A nanobody against the PINc domain of Nob1

The target was the PINc domain of endoribonuclease Nob1 from Archaeoglobus fulgidus.

Target sequence: EVHVIDSSAIFQRKAVYRNMVTVPEVVAEILDEASALYFSVKNFRVEEASPESVEEVKEAARKTGDIHKLSDTDIKVLAKALDEIKKGNEVVLVTDDYAIQN

Starting nanobody, numbered sequentially rather than by an antibody scheme: QLQLVESGGGLVQAGGSMRLSCAASGSVPSPIMGWHRQAPGKQRELVAAIILGLDVYDDSVKGRFTISRDNTKNTVYLQMNSLKVEDTAVYYCARYRVGDDGDGYWGQGTQVTVSS

The predicted pose of the binder on its target:
């Protein structure tokens, strides 16, 4: 129901869902003119991840030792997915070509 | 097709322990799995989730509950220790999608009752 969009989905033109959200940090990664145009004609909602969810993701990543492998943008996207899960929404994390390993 | 089957619920005394299991039939392990609960008269709330290998917990259960998974059995567990009466609820397992890796699902729920 709610699709949480990572940068890779934008770069590869795979974000074609009716209910899409991303975070400002993903928007900041859109540097080329073609991707910026793609983004501007799609109706992405841009919402900050809650500070609580950001901190929960960071804490979990420290426990696994993954904090060094995750960019700030990665953390925010995961935190936004957590925000939507907490709301009880049906959530899809959309990331392509970047396998997030455990 | 894909189904989530919760098990392990029941009656337990306060201070006790219980382990819930959520077996996903069908196939592909999901990178995002979670446990929610709904107590009588309350809204359903997230208890714990595994998000791409990261374990997150609601504050009310931190240090007492542990989420884990066994990918060889496509099963997610919730170990609940030091149970309180306030933990009484129906516990639901949920699967969330990453990309096109299948559908999201909720299980039918398993009752956990903590008596004093």
């Amino acid at each position: 129901e709610v699709h949480v969009i990572d940068s890779s989905a934008i770069f590869q033109r795979k974000a074609v869902y009716r209910n899409m959200v991303t975070v400002p940090e993903v928007v900041a990664e859109i540097l080329d003119e073609a991707s910026a145009l793609y983004f501007s004609v799609k109706n992405f909602r841009v919402e900050e991840a809650s500070p609580e969810s950001v901190e929960e993701v960071k804490e979990a990543a420290r426990k696994t030792g993954d904090i060094h492998k995750l960019s700030d943008t990665d953390i925010k996207v995961l935190a936004k997915a957590l925000d939507e899960i907490k709301k009880g929404n049906e959530v899809v994390l959309v990331t392509d070509d970047y396998a997030i390993q455990n | 097709q894909l189904q989530l089957v919760e098990s392990g619920g029941g009656l337990v005394q306060a201070g006790g322990s219980m382990r819930l299991s959520c077996a996903a039939s069908g196939s592909v392990p999901s990178p995002i799995m979670g446990w929610h609960r709904q107590a009588p008269g309350k809204q359903r709330e997230l208890v714990a989730a595994i998000i791409l290998g990261l374990d997150v917990y609601d504050d009310s259960v931190k240090g007492r509950f542990t989420i884990s998974r066994d990918n060889t059995k496509n099963t997610v567990y919730l170990q609940m220790n030091s149970l309180k009466v306030e933990d009484t609820a129906v516990y639901y397992c949920a699967r969330y999608r990453v990309g096109d890796d299948g559908d999201g699902y909720w299980g039918q729920g398993t009752q956990v009752t903590v008596s004093s």

All structures and effects on binding were predicted by computation, not measured.

The first step changed the binder's CDR3: Y to W at position 96, R to V at 97 and G to V at 99. Following these mutations, it was predicted to bind far less tightly. Y96 had rested against target I85 and V91, while R97 and G99 made backbone hydrogen bonds with target L93. The variant could not be placed reliably, and the starting design was retained.

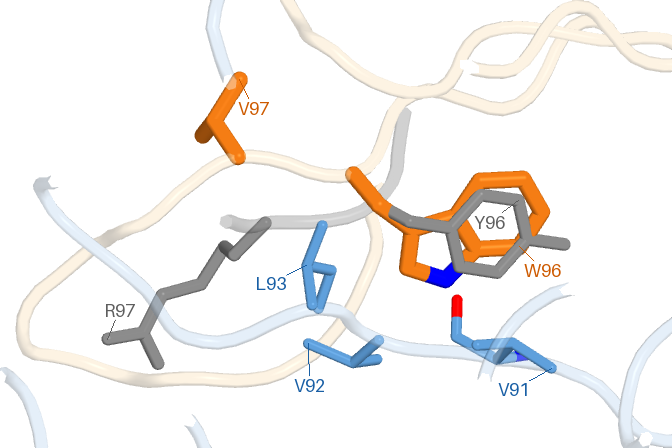
Y to W at 96 and R to V at 97 near target V91, V92 and L93, with the old binder overlaid on the new pose (old side chains gray, new orange, target blue). These views use one predicted model apiece and draw its polar contacts as dashes; the description keeps to bonds found in a majority of the models.

The second step made P to S at position 29, I to L at 51 and V to I at 56. With these in place, the target was predicted to be better engaged, and this became the best design so far. In CDR2, residue 51 shifted from target L82 to L78, while residue 56 kept target L82 and left E56. Residue 29 had no consistent contact before or after, so a better fit against the target's helices was the likelier cause.

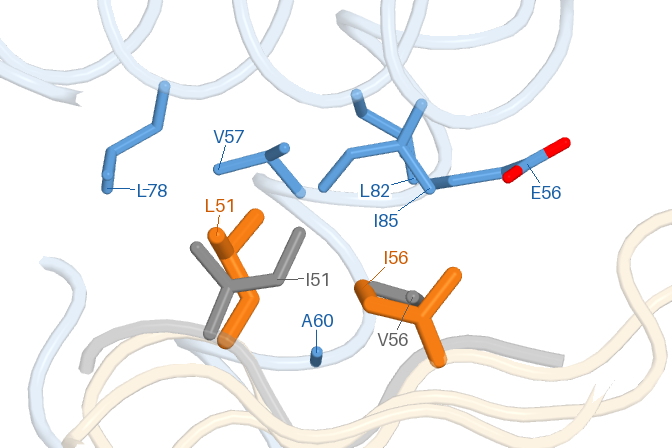
V to I at 56 and I to L at 51 near target E56, L78 and L82.

The third step made L to Y at position 51 and L to N at 52. Relative to the best design so far, predicted binding deteriorated sharply. Both leucines had touched target L78, and L52 also reached L93, I100 and Q101. No dependable pose remained, perhaps because this largely nonpolar patch suited neither a bulky ring nor an amide.

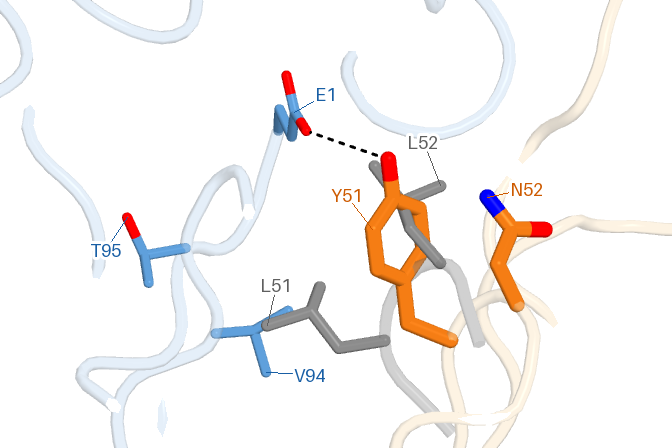
L to Y at 51 and L to N at 52, old binder overlaid on the new pose, with target E1, V94 and T95.

The fourth step made V to F at position 98 and G to M at 99. The modelled grip stayed about the same, and neither was kept. F98 lay against target L93, T95 and Q101, which valine had only grazed, and M99 added contact with V94 and T95. Binder L52, however, lost target L78 and Q101, possibly cancelling the benefit.

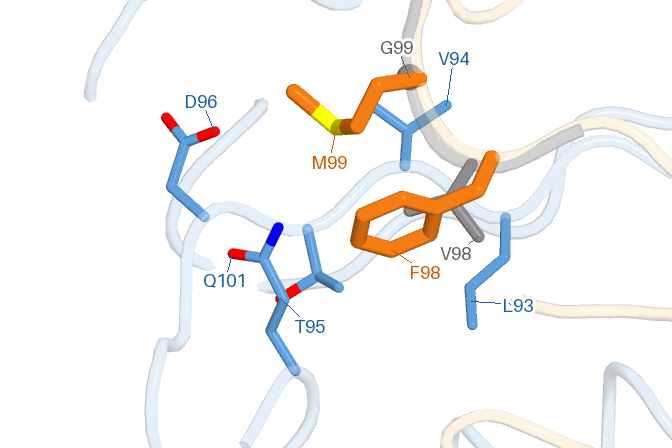
G to M at 99 and V to F at 98 near target L93, V94, T95 and Q101.

The fifth step made I to W at position 56 and Y to N at 96. The prediction was a large loss of binding. I56 had contacted target L82, and Y96 target I85 and V91. The variant's placement was too uncertain to show which mutation did the harm.

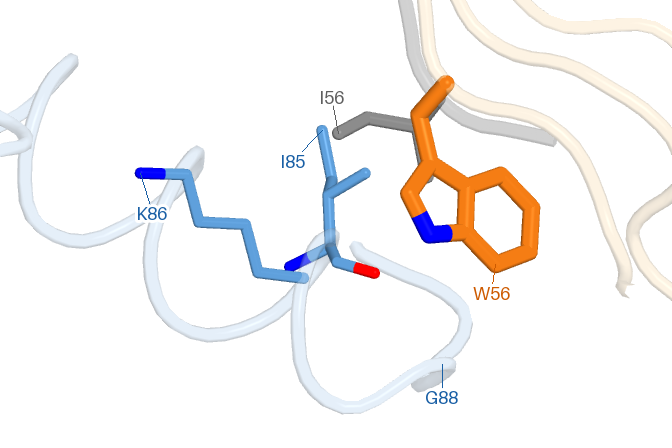
I to W at 56, old binder overlaid on the new pose, with target I85, K86 and G88.

The sixth step made L to R at position 52 and R to W at 97. Recognition of the target was expected to deteriorate greatly. One mutation put a charge where leucine had met a mostly nonpolar surface, and the other removed a salt bridge to target E1. Either might explain why no credible complex emerged.

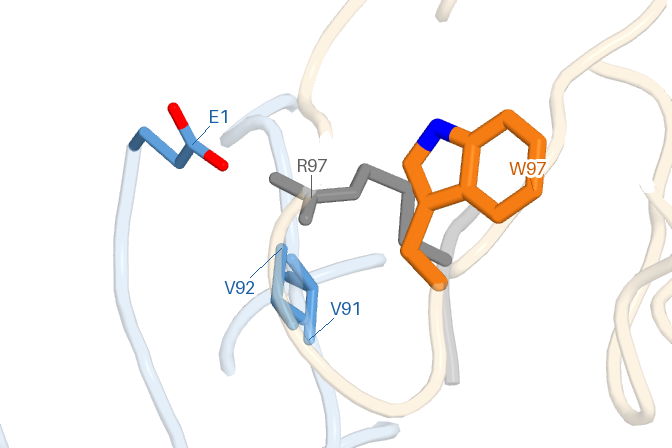
R to W at 97 near target E1, V91 and V92.

The seventh step made S to N at position 30, P to S at 31 and M to L at 33. Afterward the binder was predicted to bind far less tightly, with no well-defined pose. None of the original CDR1 residues here had consistently touched the target, so contacts did not explain the result. The loop's shape may have changed.

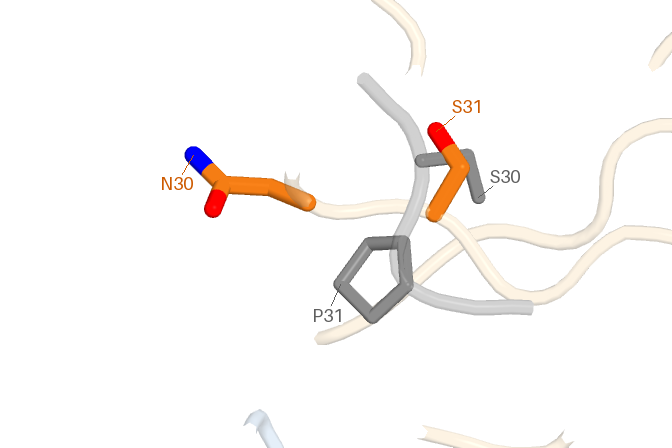
P to S at 31 and S to N at 30, with no target residue close enough to draw.

The eighth step made L to A at position 52 and G to N at 99. With this pair, predicted engagement was far better, and both were carried forward. A52 retained only target I100 among leucine's partners. N99 kept the backbone bond to target L93 and added a hydrogen bond to the backbone of T95. Relief of crowding, the new bond, or both could have been responsible.

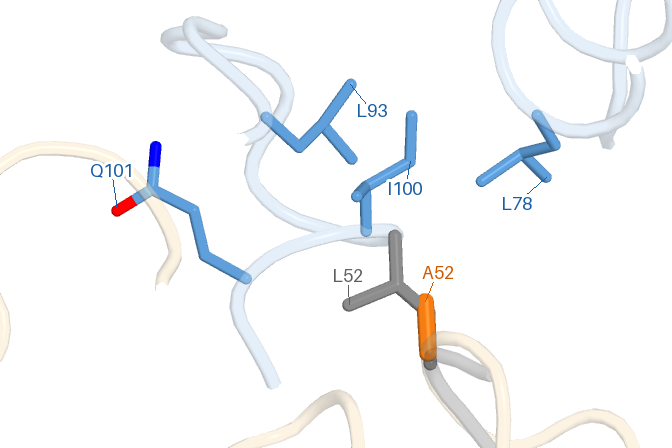
L to A at 52 near target L78, L93, I100 and Q101.

The ninth step made D to N at position 55, R to G at 97 and D to E at 100. Predicted binding persisted essentially unchanged, and the mutations were not adopted. N55 and E100 merely brushed target A60 and Y17, respectively. G97 gave up the salt bridge to target E1 and contact with V92 but preserved backbone bonds to V91 and L93, suggesting that the main chain did much of the work here.

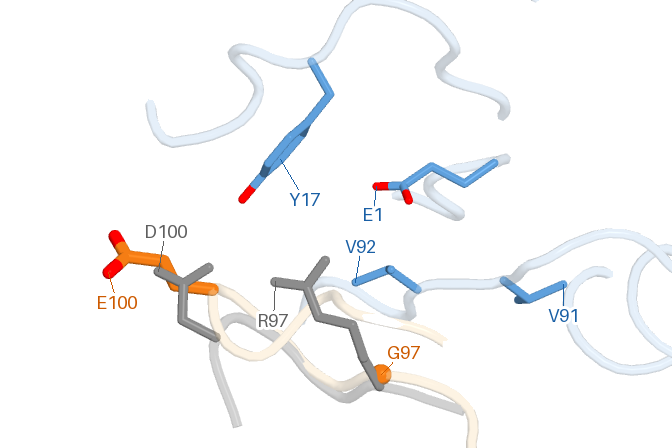
R to G at 97 and D to E at 100 near target E1, Y17, V91 and V92.

The tenth step made L to I at position 51 and R to G at 97. The computed grip loosened slightly. Residue 51 moved from target L78 to L82, and G97 again kept only backbone bonds. Binder D103 now approached target E1, and repulsion between these acids may have contributed.

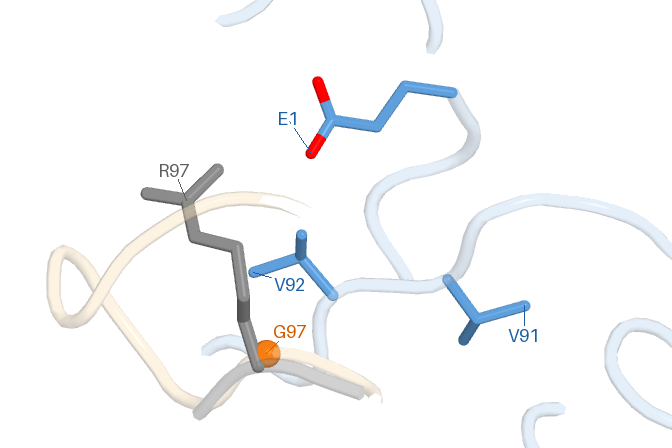
R to G at 97 near target E1, V91 and V92.

The eleventh step made Y to M at position 96, R to E at 97 and V to I at 98. The predicted result was a large loss. M96 traded target I85 for E90, and I98 reached target I100 as binder A52 lost it. E97 forfeited the salt bridge, the contact with target V92 and the backbone bond to V91. An acid near target E1 plausibly disturbed the pairing with that strand.

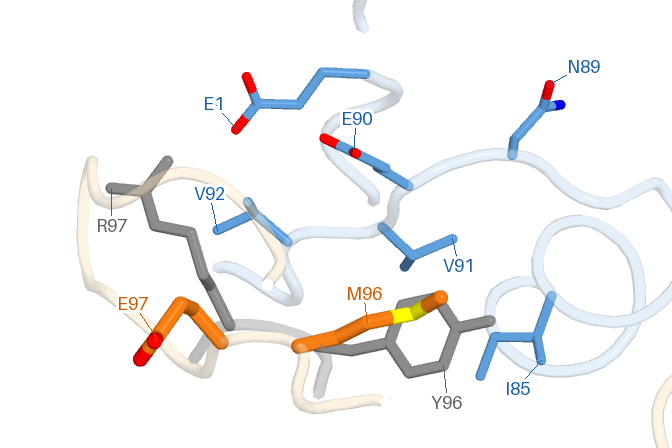
R to E at 97 and Y to M at 96 near target E1, I85, E90 and V91.

The twelfth step made L to I at position 51, Y to N at 96 and R to K at 97. Recognition was predicted to improve, giving a new best design so far. I51 now spanned target L78 and L82, and K97 preserved arginine's interactions. N96 still touched target I85 and V91 and added a hydrogen bond to the V91 backbone. Its acceptance here suggested that W56 had caused the fifth step's loss, although the surrounding sequence differed.

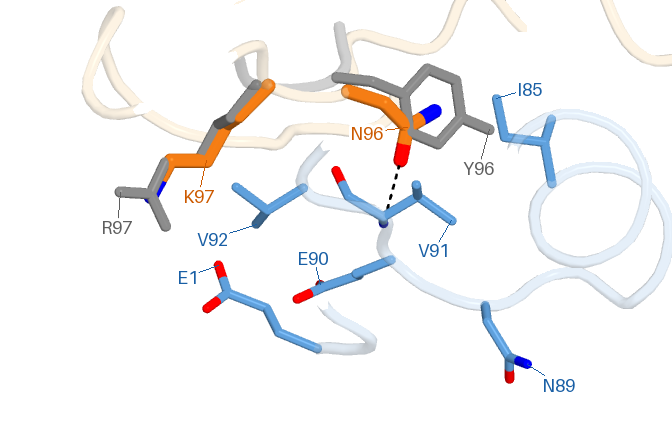
R to K at 97 and Y to N at 96 near target E1, I85, V91 and V92.

The thirteenth step made G to Y at position 53, I to V at 56 and N to I at 96. The resulting binder was predicted to bind far less tightly, and its position became uncertain. G53 had skimmed target T64 and N102, perhaps leaving no room for a ring. Isoleucine at 96 also lacked an amide to bond with target V91, and valine at 56 offered less surface to target E56, V57 and L82.

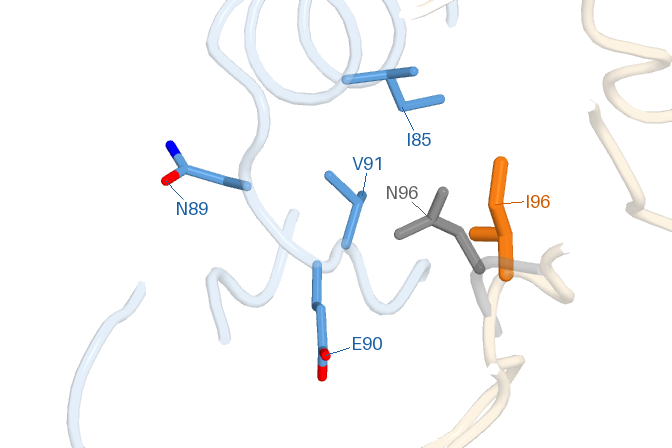
N to I at 96 near target I85, N89, E90 and V91.

The fourteenth step made A to Y at position 49, L to Y at 54 and K to H at 97. With these in place, modelled engagement was worse than for the best design so far. Y49 reached target I85, while Y54 added T64, L70, L78 and a hydrogen bond to D66. However, H97 exchanged the salt bridge for a hydrogen bond to target E90, and binder I51 and A52 both lost L78. The new contacts apparently did not repay these losses.

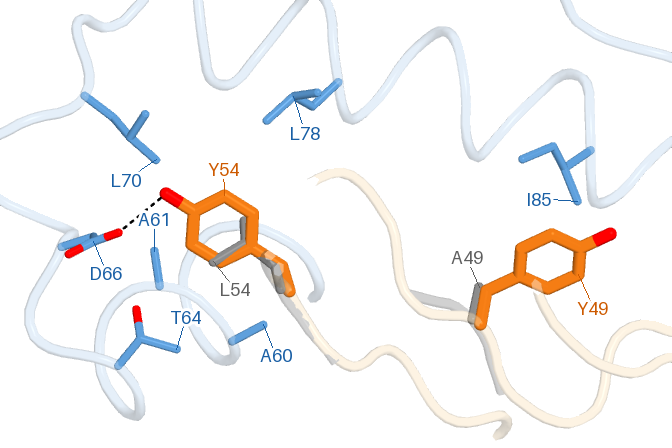
L to Y at 54 and A to Y at 49 near target T64, D66, L78 and I85.

The best design overall came from the twelfth step and was predicted to bind far better than the start. It carried S29, A52, I56, N96, K97 and N99, with position 51 restored to isoleucine.

Final sequence: QLQLVESGGGLVQAGGSMRLSCAASGSVSSPIMGWHRQAPGKQRELVAAIIAGLDIYDDSVKGRFTISRDNTKNTVYLQMNSLKVEDTAVYYCARNKVNDDGDGYWGQGTQVTVSS

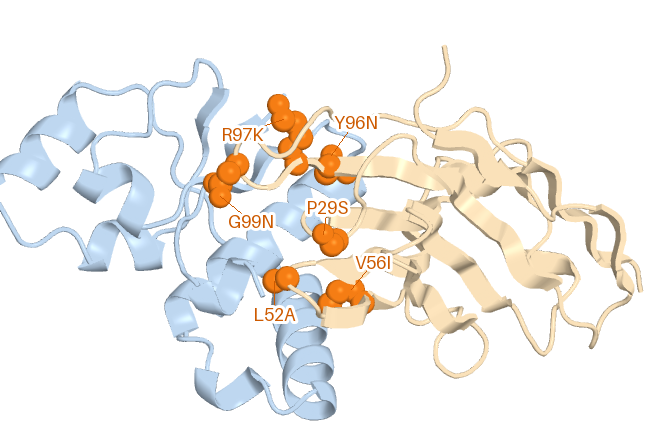
The final complex, target pale blue and binder pale orange, with side chains that differ from the start as orange spheres.

The predictions favored a binder that paired CDR3 with the target's strand at V91 and L93. Asparagines at binder positions 96 and 99 supplied extra hydrogen bonds to the target backbone, and lysine or arginine at 97 matched target E1, although that charge was not indispensable. Against the helices, they favored aliphatic side chains: isoleucine or leucine at 51, alanine at 52, leucine at 54 and isoleucine at 56. Binder I32, H36 and L46 covered target I85, and K62 paired with target E59.

The predictions disfavored variants with aromatic residues in CDR2, asparagine or arginine at 52, an acid at 97, or combined changes at 30, 31 and 33. Because mutations always came in groups, these preferences remained inferences. Preserving the backbone pairing and the fit around target L78 appeared to matter more than simply adding contacts.